Fitting a nanobody to a bacterial carrier domain

The surface this nanobody covers is a mostly helical patch on a bacterial carrier domain-containing protein. Methionine, leucine, isoleucine and phenylalanine side chains give it an oily character, while serines and negatively charged glutamates offer polar partners.

Target sequence: MTNFEKIALLEEMMELGEGSLSEETVLADIEEWDSMAALSLIFLMSENFGKELKGPQIRKLKTIKDIIDIMV

Starting nanobody: EVQLVESGGGLVQPGGSLRLSCAASDYTFGIRIMGWYRQAPGKGREFVAAISSSGITYYADSVKGRFTISRDNSKNTVYLQMNSLRAEDTAVYYCAAIPYGGSWKWYWGQGTQVTVSS

Predicted starting complex, target first:
């Protein structure tokens, strides 16, 4: 999955328009980054990448790049 | 577009039990995630529990040990067994799901009322 495809997934998950996010985008500045988005990410990581994110790991995420870097 | 129909709500005494069900329809490739959120009057929606198609579960801290989520993949139906109910569990419980074969977007049911009162 390319970084473009990963960003597109995150935009879709948070119901953001195409091109709204970049790697440098800070999660705290995204209104749509909430508990539902975090839960969606948890299941996305488990289903697509076989990784189980936990609360502490989610709290360490600061930017979209941080999320993309674990989508491997 | 996926449709979700909740059932099983009602009035129950503190310490009692209730089982919620939610059936999904109008999906093409099945359902990735099914879960429950709740909303008390004048409050925002609160996460309760969720389960993936592979059976991985997550619970809010406030319900751990009291609530059990399960699903029947052959019917795409999720269940919430609620034990040791307390007054603070009173809320409208909403079924939520993310289907396969489309966007990673939550879809919501209409809700079922759970009232815990003596």
């Amino acid at each position: 999955m390319t970084n473009f495809e990963k960003i597109a997934l995150l935009e879709e998950m948070m119901e953001l328009g195409e091109g709204s996010l970049s790697e440098e985008t800070v999660l705290a500045d995204i209104e749509e980054w909430d508990s539902m988005a975090a839960l969606s990410l948890i299941f996305l990581m488990s289903e697509n990448f076989g990784k189980e994110l936990k609360g502490p790991q989610i709290r360490k995420l600061k930017t979209i790049k941080d999320i993309i870097d674990i989508m491997v | 577009e996926v449709q979700l129909v909740e059932s099983g709500g009602g009035l129950v005494q503190p310490g009692g039990s209730l089982r919620l069900s939610c059936a999904a329809s109008d999906y093409t490739f099945g359902i990735r995630i099914m879960g429950w959120y709740r909303q008390a009057p004048g409050k925002g929606r609160e996460f309760v529990a969720a389960i993936s198609s592979s059976g991985i579960t997550y619970y809010a801290d406030s319900v751990k040990g009291r609530f059990t989520i399960s699903r029947d993949n052959s019917k795409n139906t999720v269940y919430l067994q609620m034990n040791s109910l307390r007054a603070e569990d009173t809320a409208v419980y909403y079924c939520a799901a993310i289907p396969y074969g489309g966007s990673w977007k939550w879809y919501w049911g209409q809700g079922t009322q759970v009232t815990v009162s003596s």

All structures and outcomes here are computed, so higher or lower affinity reflects a prediction about the interface and never a measurement. Residues are numbered sequentially along each chain, without an antibody numbering scheme. Each variant is made from and compared with the template, the best design so far. Changes are always to the nanobody, whose three binding loops are CDR1, CDR2 and CDR3.

Problem 1. What does I56S, in CDR2, do to the starting design?

Solution. Predicted affinity is about the same, so the template stays. The binder's Ile56 only grazes the target's Phe43, Ser46 and Glu52, and serine still brushes Phe43 and Glu52. The binder's Tyr58 gains a hydrogen bond to that glutamate. Isoleucine apparently contributes little here.

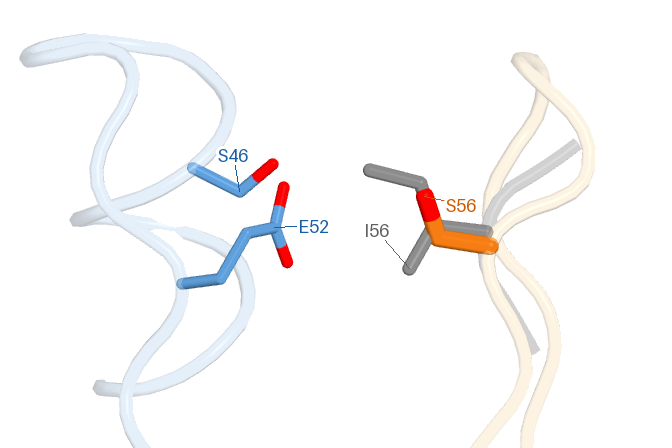
I56S beside target Ser46 and Glu52, with the old side chain gray, the new one orange and target residues blue. Here and below, any dashes link polar atoms that lie close in one sampled model; the discussion ignores those that don't recur across predictions.

Problem 2. How do the neighboring CDR2 changes I51S and S52P fare together?

Solution. They leave predicted affinity essentially level and are not kept. Binder position 51 loses a faint contact with target Phe43, while proline rests against that ring as Ser52 does. The binder's Ala50 also loses contact with the ring, at no evident net cost.

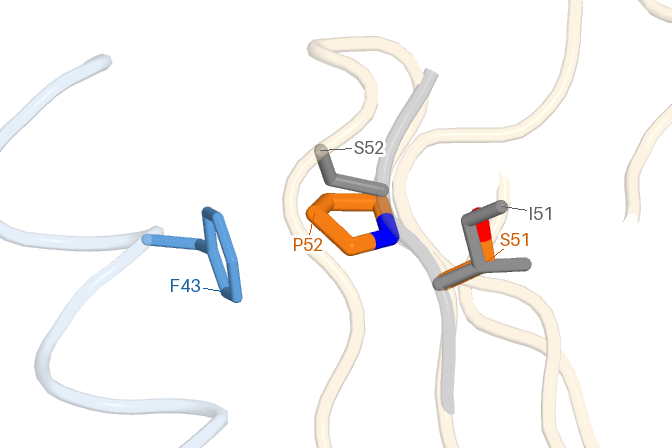
S52P and I51S near target Phe43, with the old binder laid onto the new pose.

Problem 3. What follows from combining Y58M in CDR2 with W104V in CDR3?

Solution. Predicted affinity is lower, and the template stands. The binder's Tyr58 lies against target Ile42 and Phe43, and its Trp104 against target Met13, Phe43, Leu44 and Glu47. The variant cannot be placed reliably. Losing broad aromatic surfaces is a plausible cause, but the two effects cannot be separated.

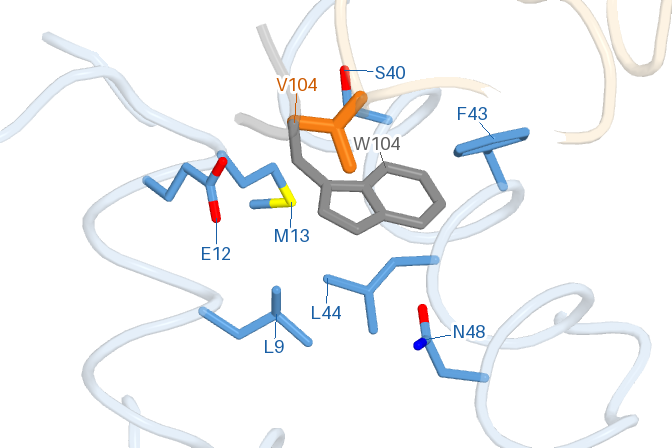
W104V among target residues including Met13, Phe43 and Leu44.

Problem 4. Does Y58F, which removes a hydroxyl from CDR2, make a difference?

Solution. Predicted affinity hardly moves, so tyrosine remains. The ring trades target Phe43 for Leu39 while staying against Ile42, which suggests that the hydroxyl is dispensable in this template.

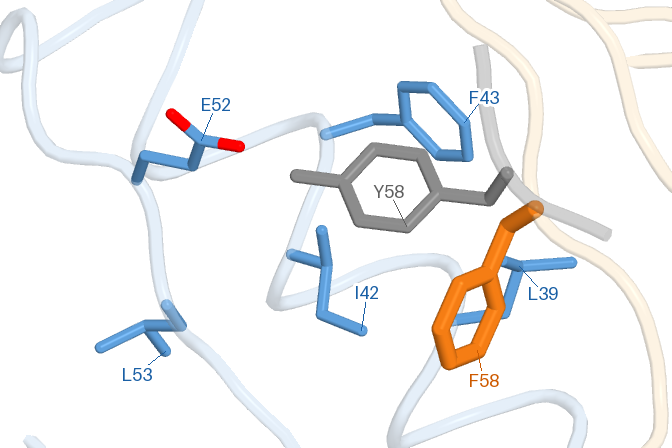
Y58F with target residues including Leu39, Ile42 and Phe43.

Problem 5. What happens with S52T in CDR2 plus Y100R in CDR3?

Solution. The pair lowers predicted affinity and is dropped. In the template, Ser52 meets target Phe43 and Tyr100 meets target Glu47. Arginine could in principle pair with that glutamate, but no dependable pose emerges to show this or to reveal which change is responsible.

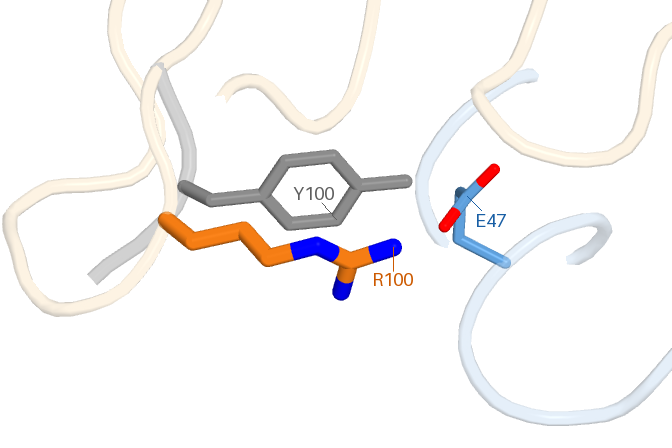
Y100R beside target Glu47.

Problem 6. A50L enlarges a CDR2 side chain. With what result?

Solution. Predicted affinity is lower, so alanine stays. The binder's Ala50 sits against target Leu39 and Phe43, whereas the leucine variant has no trustworthy placement. Leucine suits such oily neighbors chemically, so the likely difficulty is lack of room.

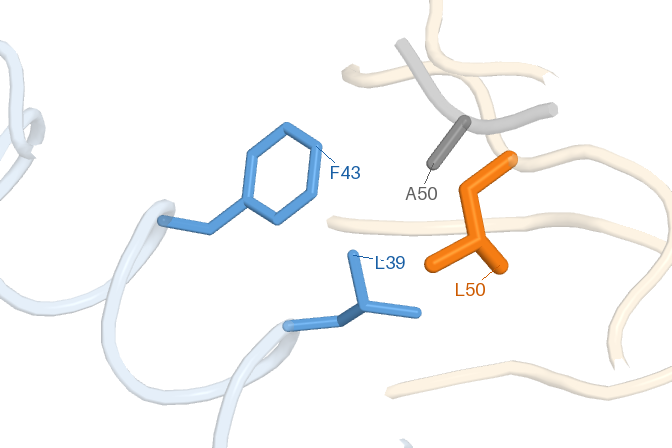
A50L beside target Leu39 and Phe43.

Problem 7. How does the design respond to I56Y in CDR2?

Solution. Predicted affinity is much higher, and this variant becomes the template. Where isoleucine only skims target Phe43, Ser46 and Glu52, tyrosine settles against them. An aromatic ring with a polar tip plausibly suits this meeting of oily and polar surface.

Other binder contacts shift too. Tyr58 reaches target Leu39, and Trp104 reaches target Glu12 and Ser40. Tyr100 and Trp104 release target Glu47, and Ser103 no longer rests on target Glu12.

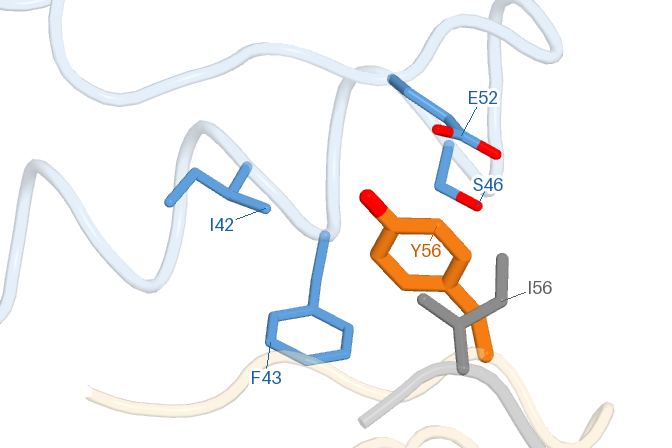
I56Y with target Ile42, Phe43, Ser46 and Glu52.

Problem 8. What does S103Q, a longer polar residue in CDR3, do?

Solution. It gives higher predicted affinity and joins Tyr56 in the template. The binder's Ser103 makes a hydrogen bond to target Glu15. Glutamine instead lies along target Glu12 and Glu15 and hydrogen-bonds to the backbone of Leu16. The binder's Trp104 also gains a backbone-to-backbone hydrogen bond with target Glu12. The extra reach probably helps secure CDR3 at this edge.

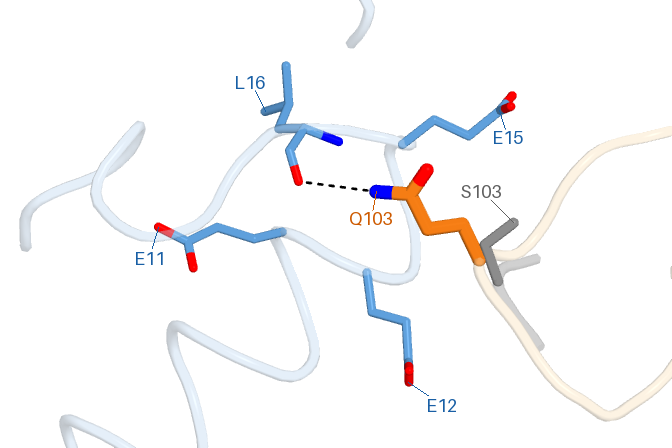
S103Q with target Glu11, Glu12, Glu15 and Leu16.

Problem 9. What is the effect of Y56V in CDR2?

Solution. Predicted affinity is far lower, and the change is discarded. The template's Tyr56 leans on target Phe43 and Ser46, but with valine the pose becomes uncertain. A short, branched side chain probably cannot span the same distance.

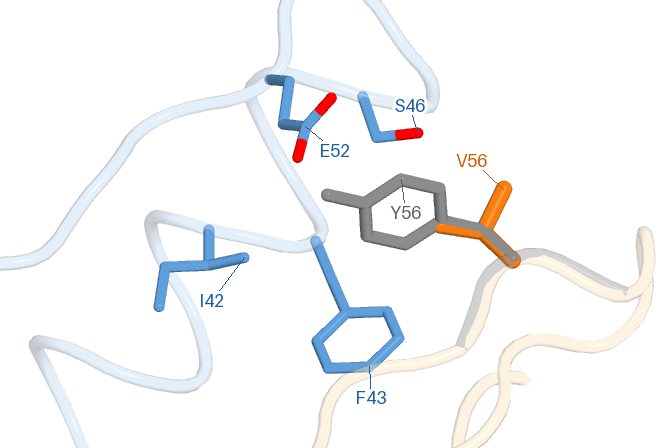
Y56V near target Ile42, Phe43, Ser46 and Glu52, with the variant laid onto the earlier design's pose.

Problem 10. How do A50I in CDR2 and Q103M in CDR3 perform together?

Solution. This variant has much lower predicted affinity and is set aside, with no reliable pose to inspect. Isoleucine may crowd target Phe43 where alanine fits. Methionine lacks the amide with which the binder's Gln103 bonds to target Leu16. Either change, or both, could account for the loss.

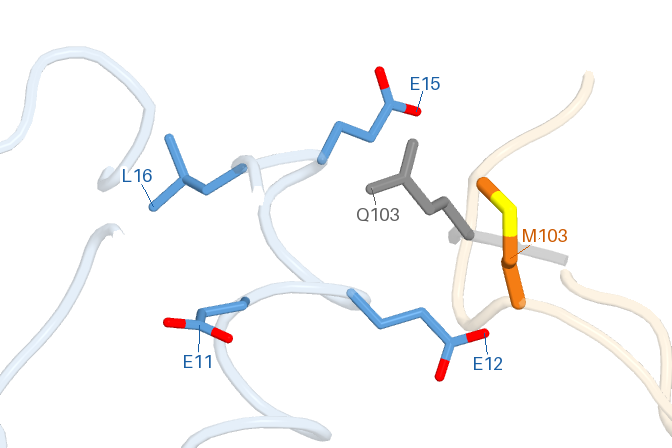
Q103M with target Glu11, Glu12, Glu15 and Leu16.

Problem 11. What comes of making I98Y and W104N, both in CDR3?

Solution. Predicted affinity falls sharply, and neither is kept. The binder's Ile98 only grazes target Ser40, but its Trp104 spreads across target Glu12, Met13, Ser40, Phe43 and Leu44. A small, polar asparagine is unlikely to replace that coverage, although the variant's placement is unresolved and the new tyrosine may also contribute.

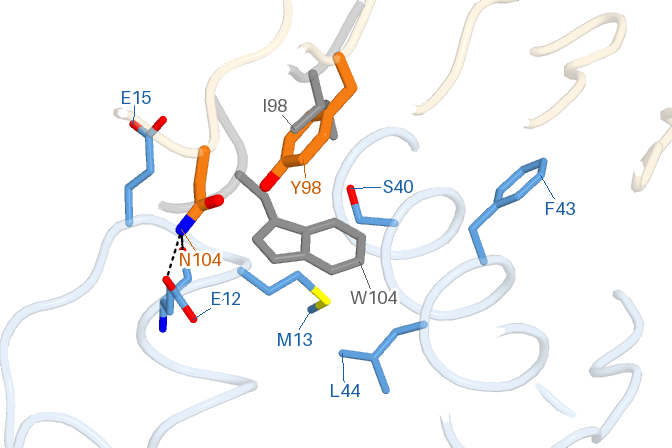
W104N and I98Y among target residues including Met13, Ser40, Phe43 and Leu44.

Problem 12. Y56S swaps one hydroxyl-bearing CDR2 residue for another. What happens?

Solution. Predicted affinity is much lower, so tyrosine stays. Its contacts with target Phe43 and Ser46 give way to an uncertain pose. Serine roughly matches isoleucine in the first variant, presumably because neither supplies the packing that tyrosine does.

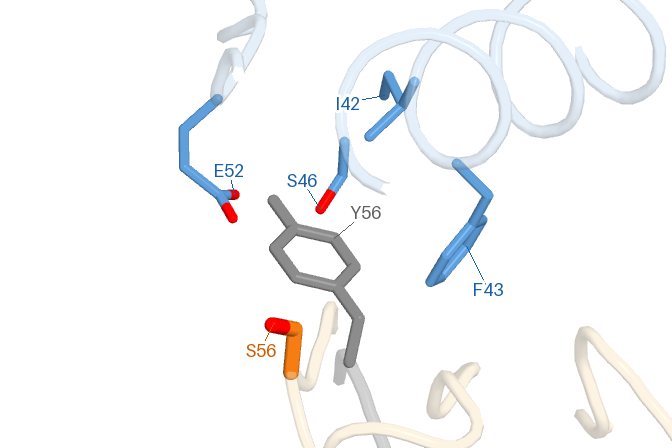
Y56S with target Ile42, Phe43, Ser46 and Glu52.

Problem 13. And Y56W, which swaps one aromatic residue for another?

Solution. Tryptophan also gives far lower predicted affinity and is rejected. No convincing arrangement replaces tyrosine's fit against target Phe43 and Ser46. Aromatic character alone seems insufficient, and ring shape or the position of the polar group may matter.

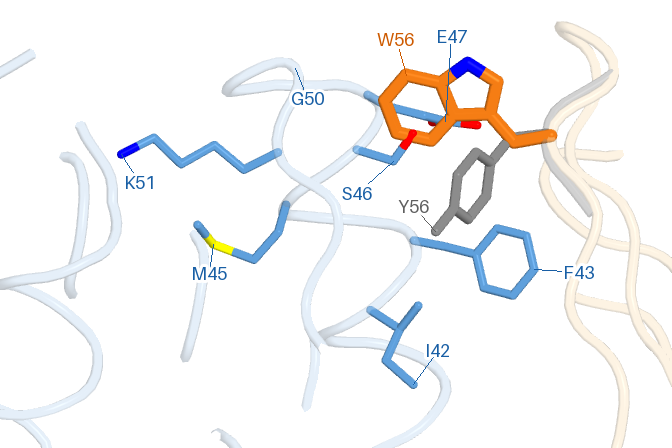
Y56W near target residues including Phe43, Ser46 and Glu47, with the variant laid onto the earlier design's pose.

Problem 14. How does S53N, also in CDR2, compare with the template?

Solution. Predicted affinity is effectively unchanged, and serine is retained. Neither side chain holds a consistent contact with the target, which likely explains the indifference.

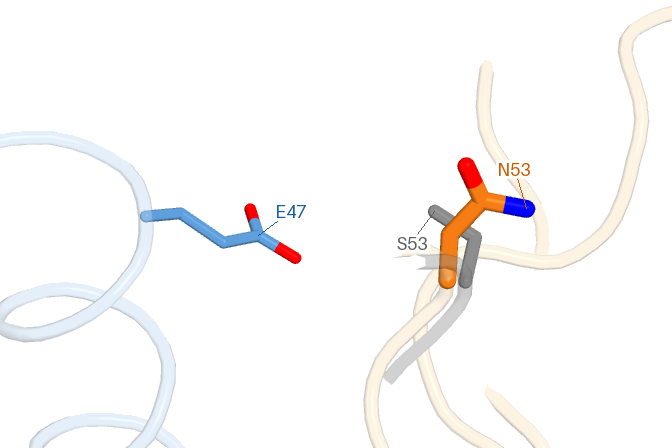
S53N shown with target Glu47.

Problem 15. What does the CDR2 change S52P do on its own?

Solution. It makes predicted affinity much lower and is not adopted. The binder's Ser52 touches target Phe43, while the proline variant finds no clear pose. Proline is tolerated in the second variant, but there it accompanies I51S and precedes Tyr56 and Gln103. Its backbone restriction may therefore matter differently in different surroundings.

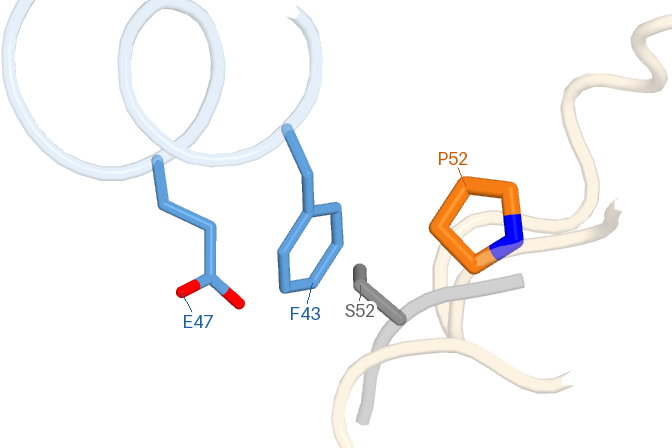
S52P with target Phe43 and Glu47.

Problem 16. What about S52T alone, which adds a methyl group?

Solution. Predicted affinity is far lower, leaving the template as it is. Branching close to the backbone might disturb the loop where serine meets target Phe43, but the modelled pose is too uncertain to confirm this.

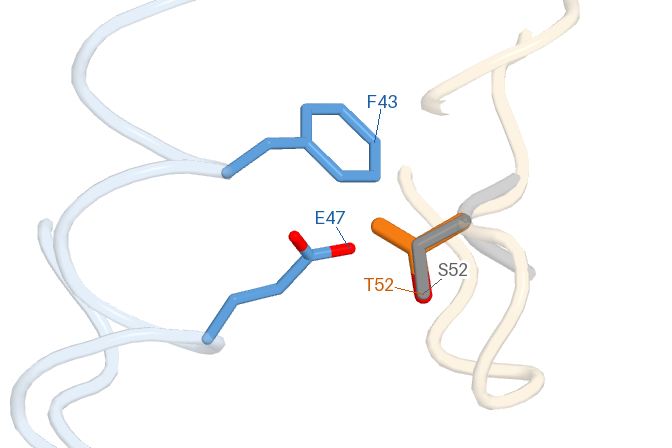
S52T near target Phe43 and Glu47, with the variant laid onto the earlier design's pose.

Problem 17. What results from pairing S52N with Y58V in CDR2?

Solution. Predicted affinity is higher, and both changes enter the template. The binder's Asn52 keeps serine's contact with target Phe43. Its Val58 retains tyrosine's contacts with target Leu39 and Phe43 but gives up Ile42. In CDR1, Arg32 now nestles against target Glu47, its salt-bridge partner. These contacts do not clearly explain the gain, and neither change can take sole credit.

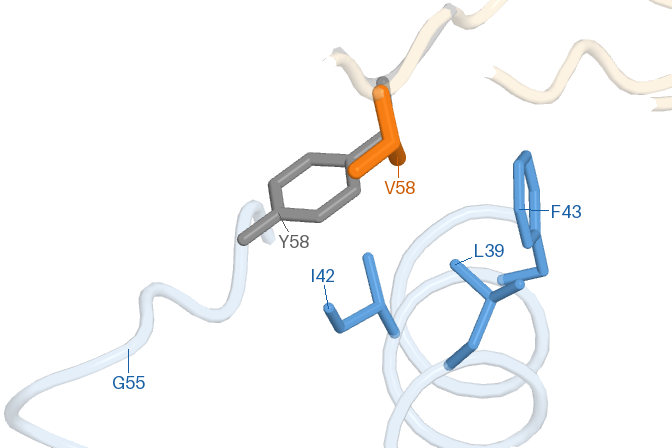
Y58V with target Leu39, Ile42, Phe43 and Gly55.

Problem 18. N52L puts an oily side chain of similar size into CDR2. How does it fare?

Solution. Predicted affinity is much lower, so asparagine stays. Leucine touches target Ile42 as well as Phe43. The binder's Arg32 and Ile33 gain contacts with target Phe43 and Leu39 respectively, and its Tyr37 hydrogen-bonds to target Ser35. However, Arg32 loses both its packing and its salt bridge with target Glu47, and the binder's Ala50 leaves Phe43. The rearrangement appears to cost more than the new contacts return.

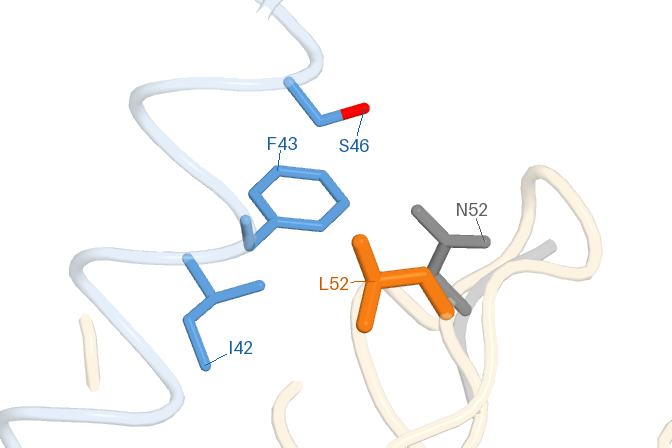
N52L near target Ile42, Phe43 and Ser46, with the old binder laid onto the new pose.

The best design overall is variant 17, carrying S52N, I56Y, Y58V and S103Q. Its predicted affinity is much higher than that of the starting nanobody, and its interface is modelled with confidence.

Final nanobody: EVQLVESGGGLVQPGGSLRLSCAASDYTFGIRIMGWYRQAPGKGREFVAAINSSGYTVYADSVKGRFTISRDNSKNTVYLQMNSLRAEDTAVYYCAAIPYGGQWKWYWGQGTQVTVSS

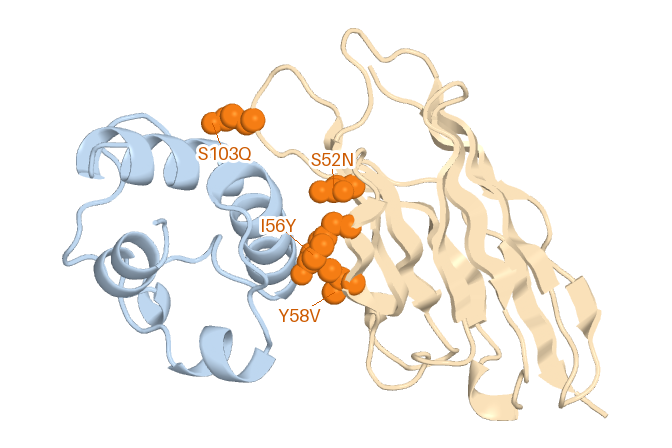
The whole final complex, with the target pale blue, the binder pale orange and side chains that differ from the start as orange spheres.

The predictions favor a binder that surrounds the target's Phe43, here with Ile33, Ala50, Asn52, Tyr56, Val58 and Trp104. Within that group, they prefer tyrosine at 56 over every alternative tried, a small alanine at 50, and serine or asparagine at 52. Position 58 accepts an aromatic ring, or valine when paired with Asn52. In CDR3 they favor glutamine at 103, long and polar enough to reach the target's backbone. They also support keeping the broad Trp104, although it is only ever replaced alongside another change.

Around this center, the binder's Tyr37, Phe47, Trp106 and Trp108 cover the oily patch formed by target Met36 and Leu39. Trp106 also hydrogen-bonds to target Ser40, Arg32 pairs with target Glu47, and Lys105 lies against target Glu15. These binder positions are never varied, so their importance is inferred from the model alone.

The predictions argue against bulk at binder position 50, against threonine, proline or leucine at 52 in the later templates, and against exchanging Tyr56 for either a small residue or tryptophan. They also caution against adding oily contacts at the expense of the salt bridge to target Glu47.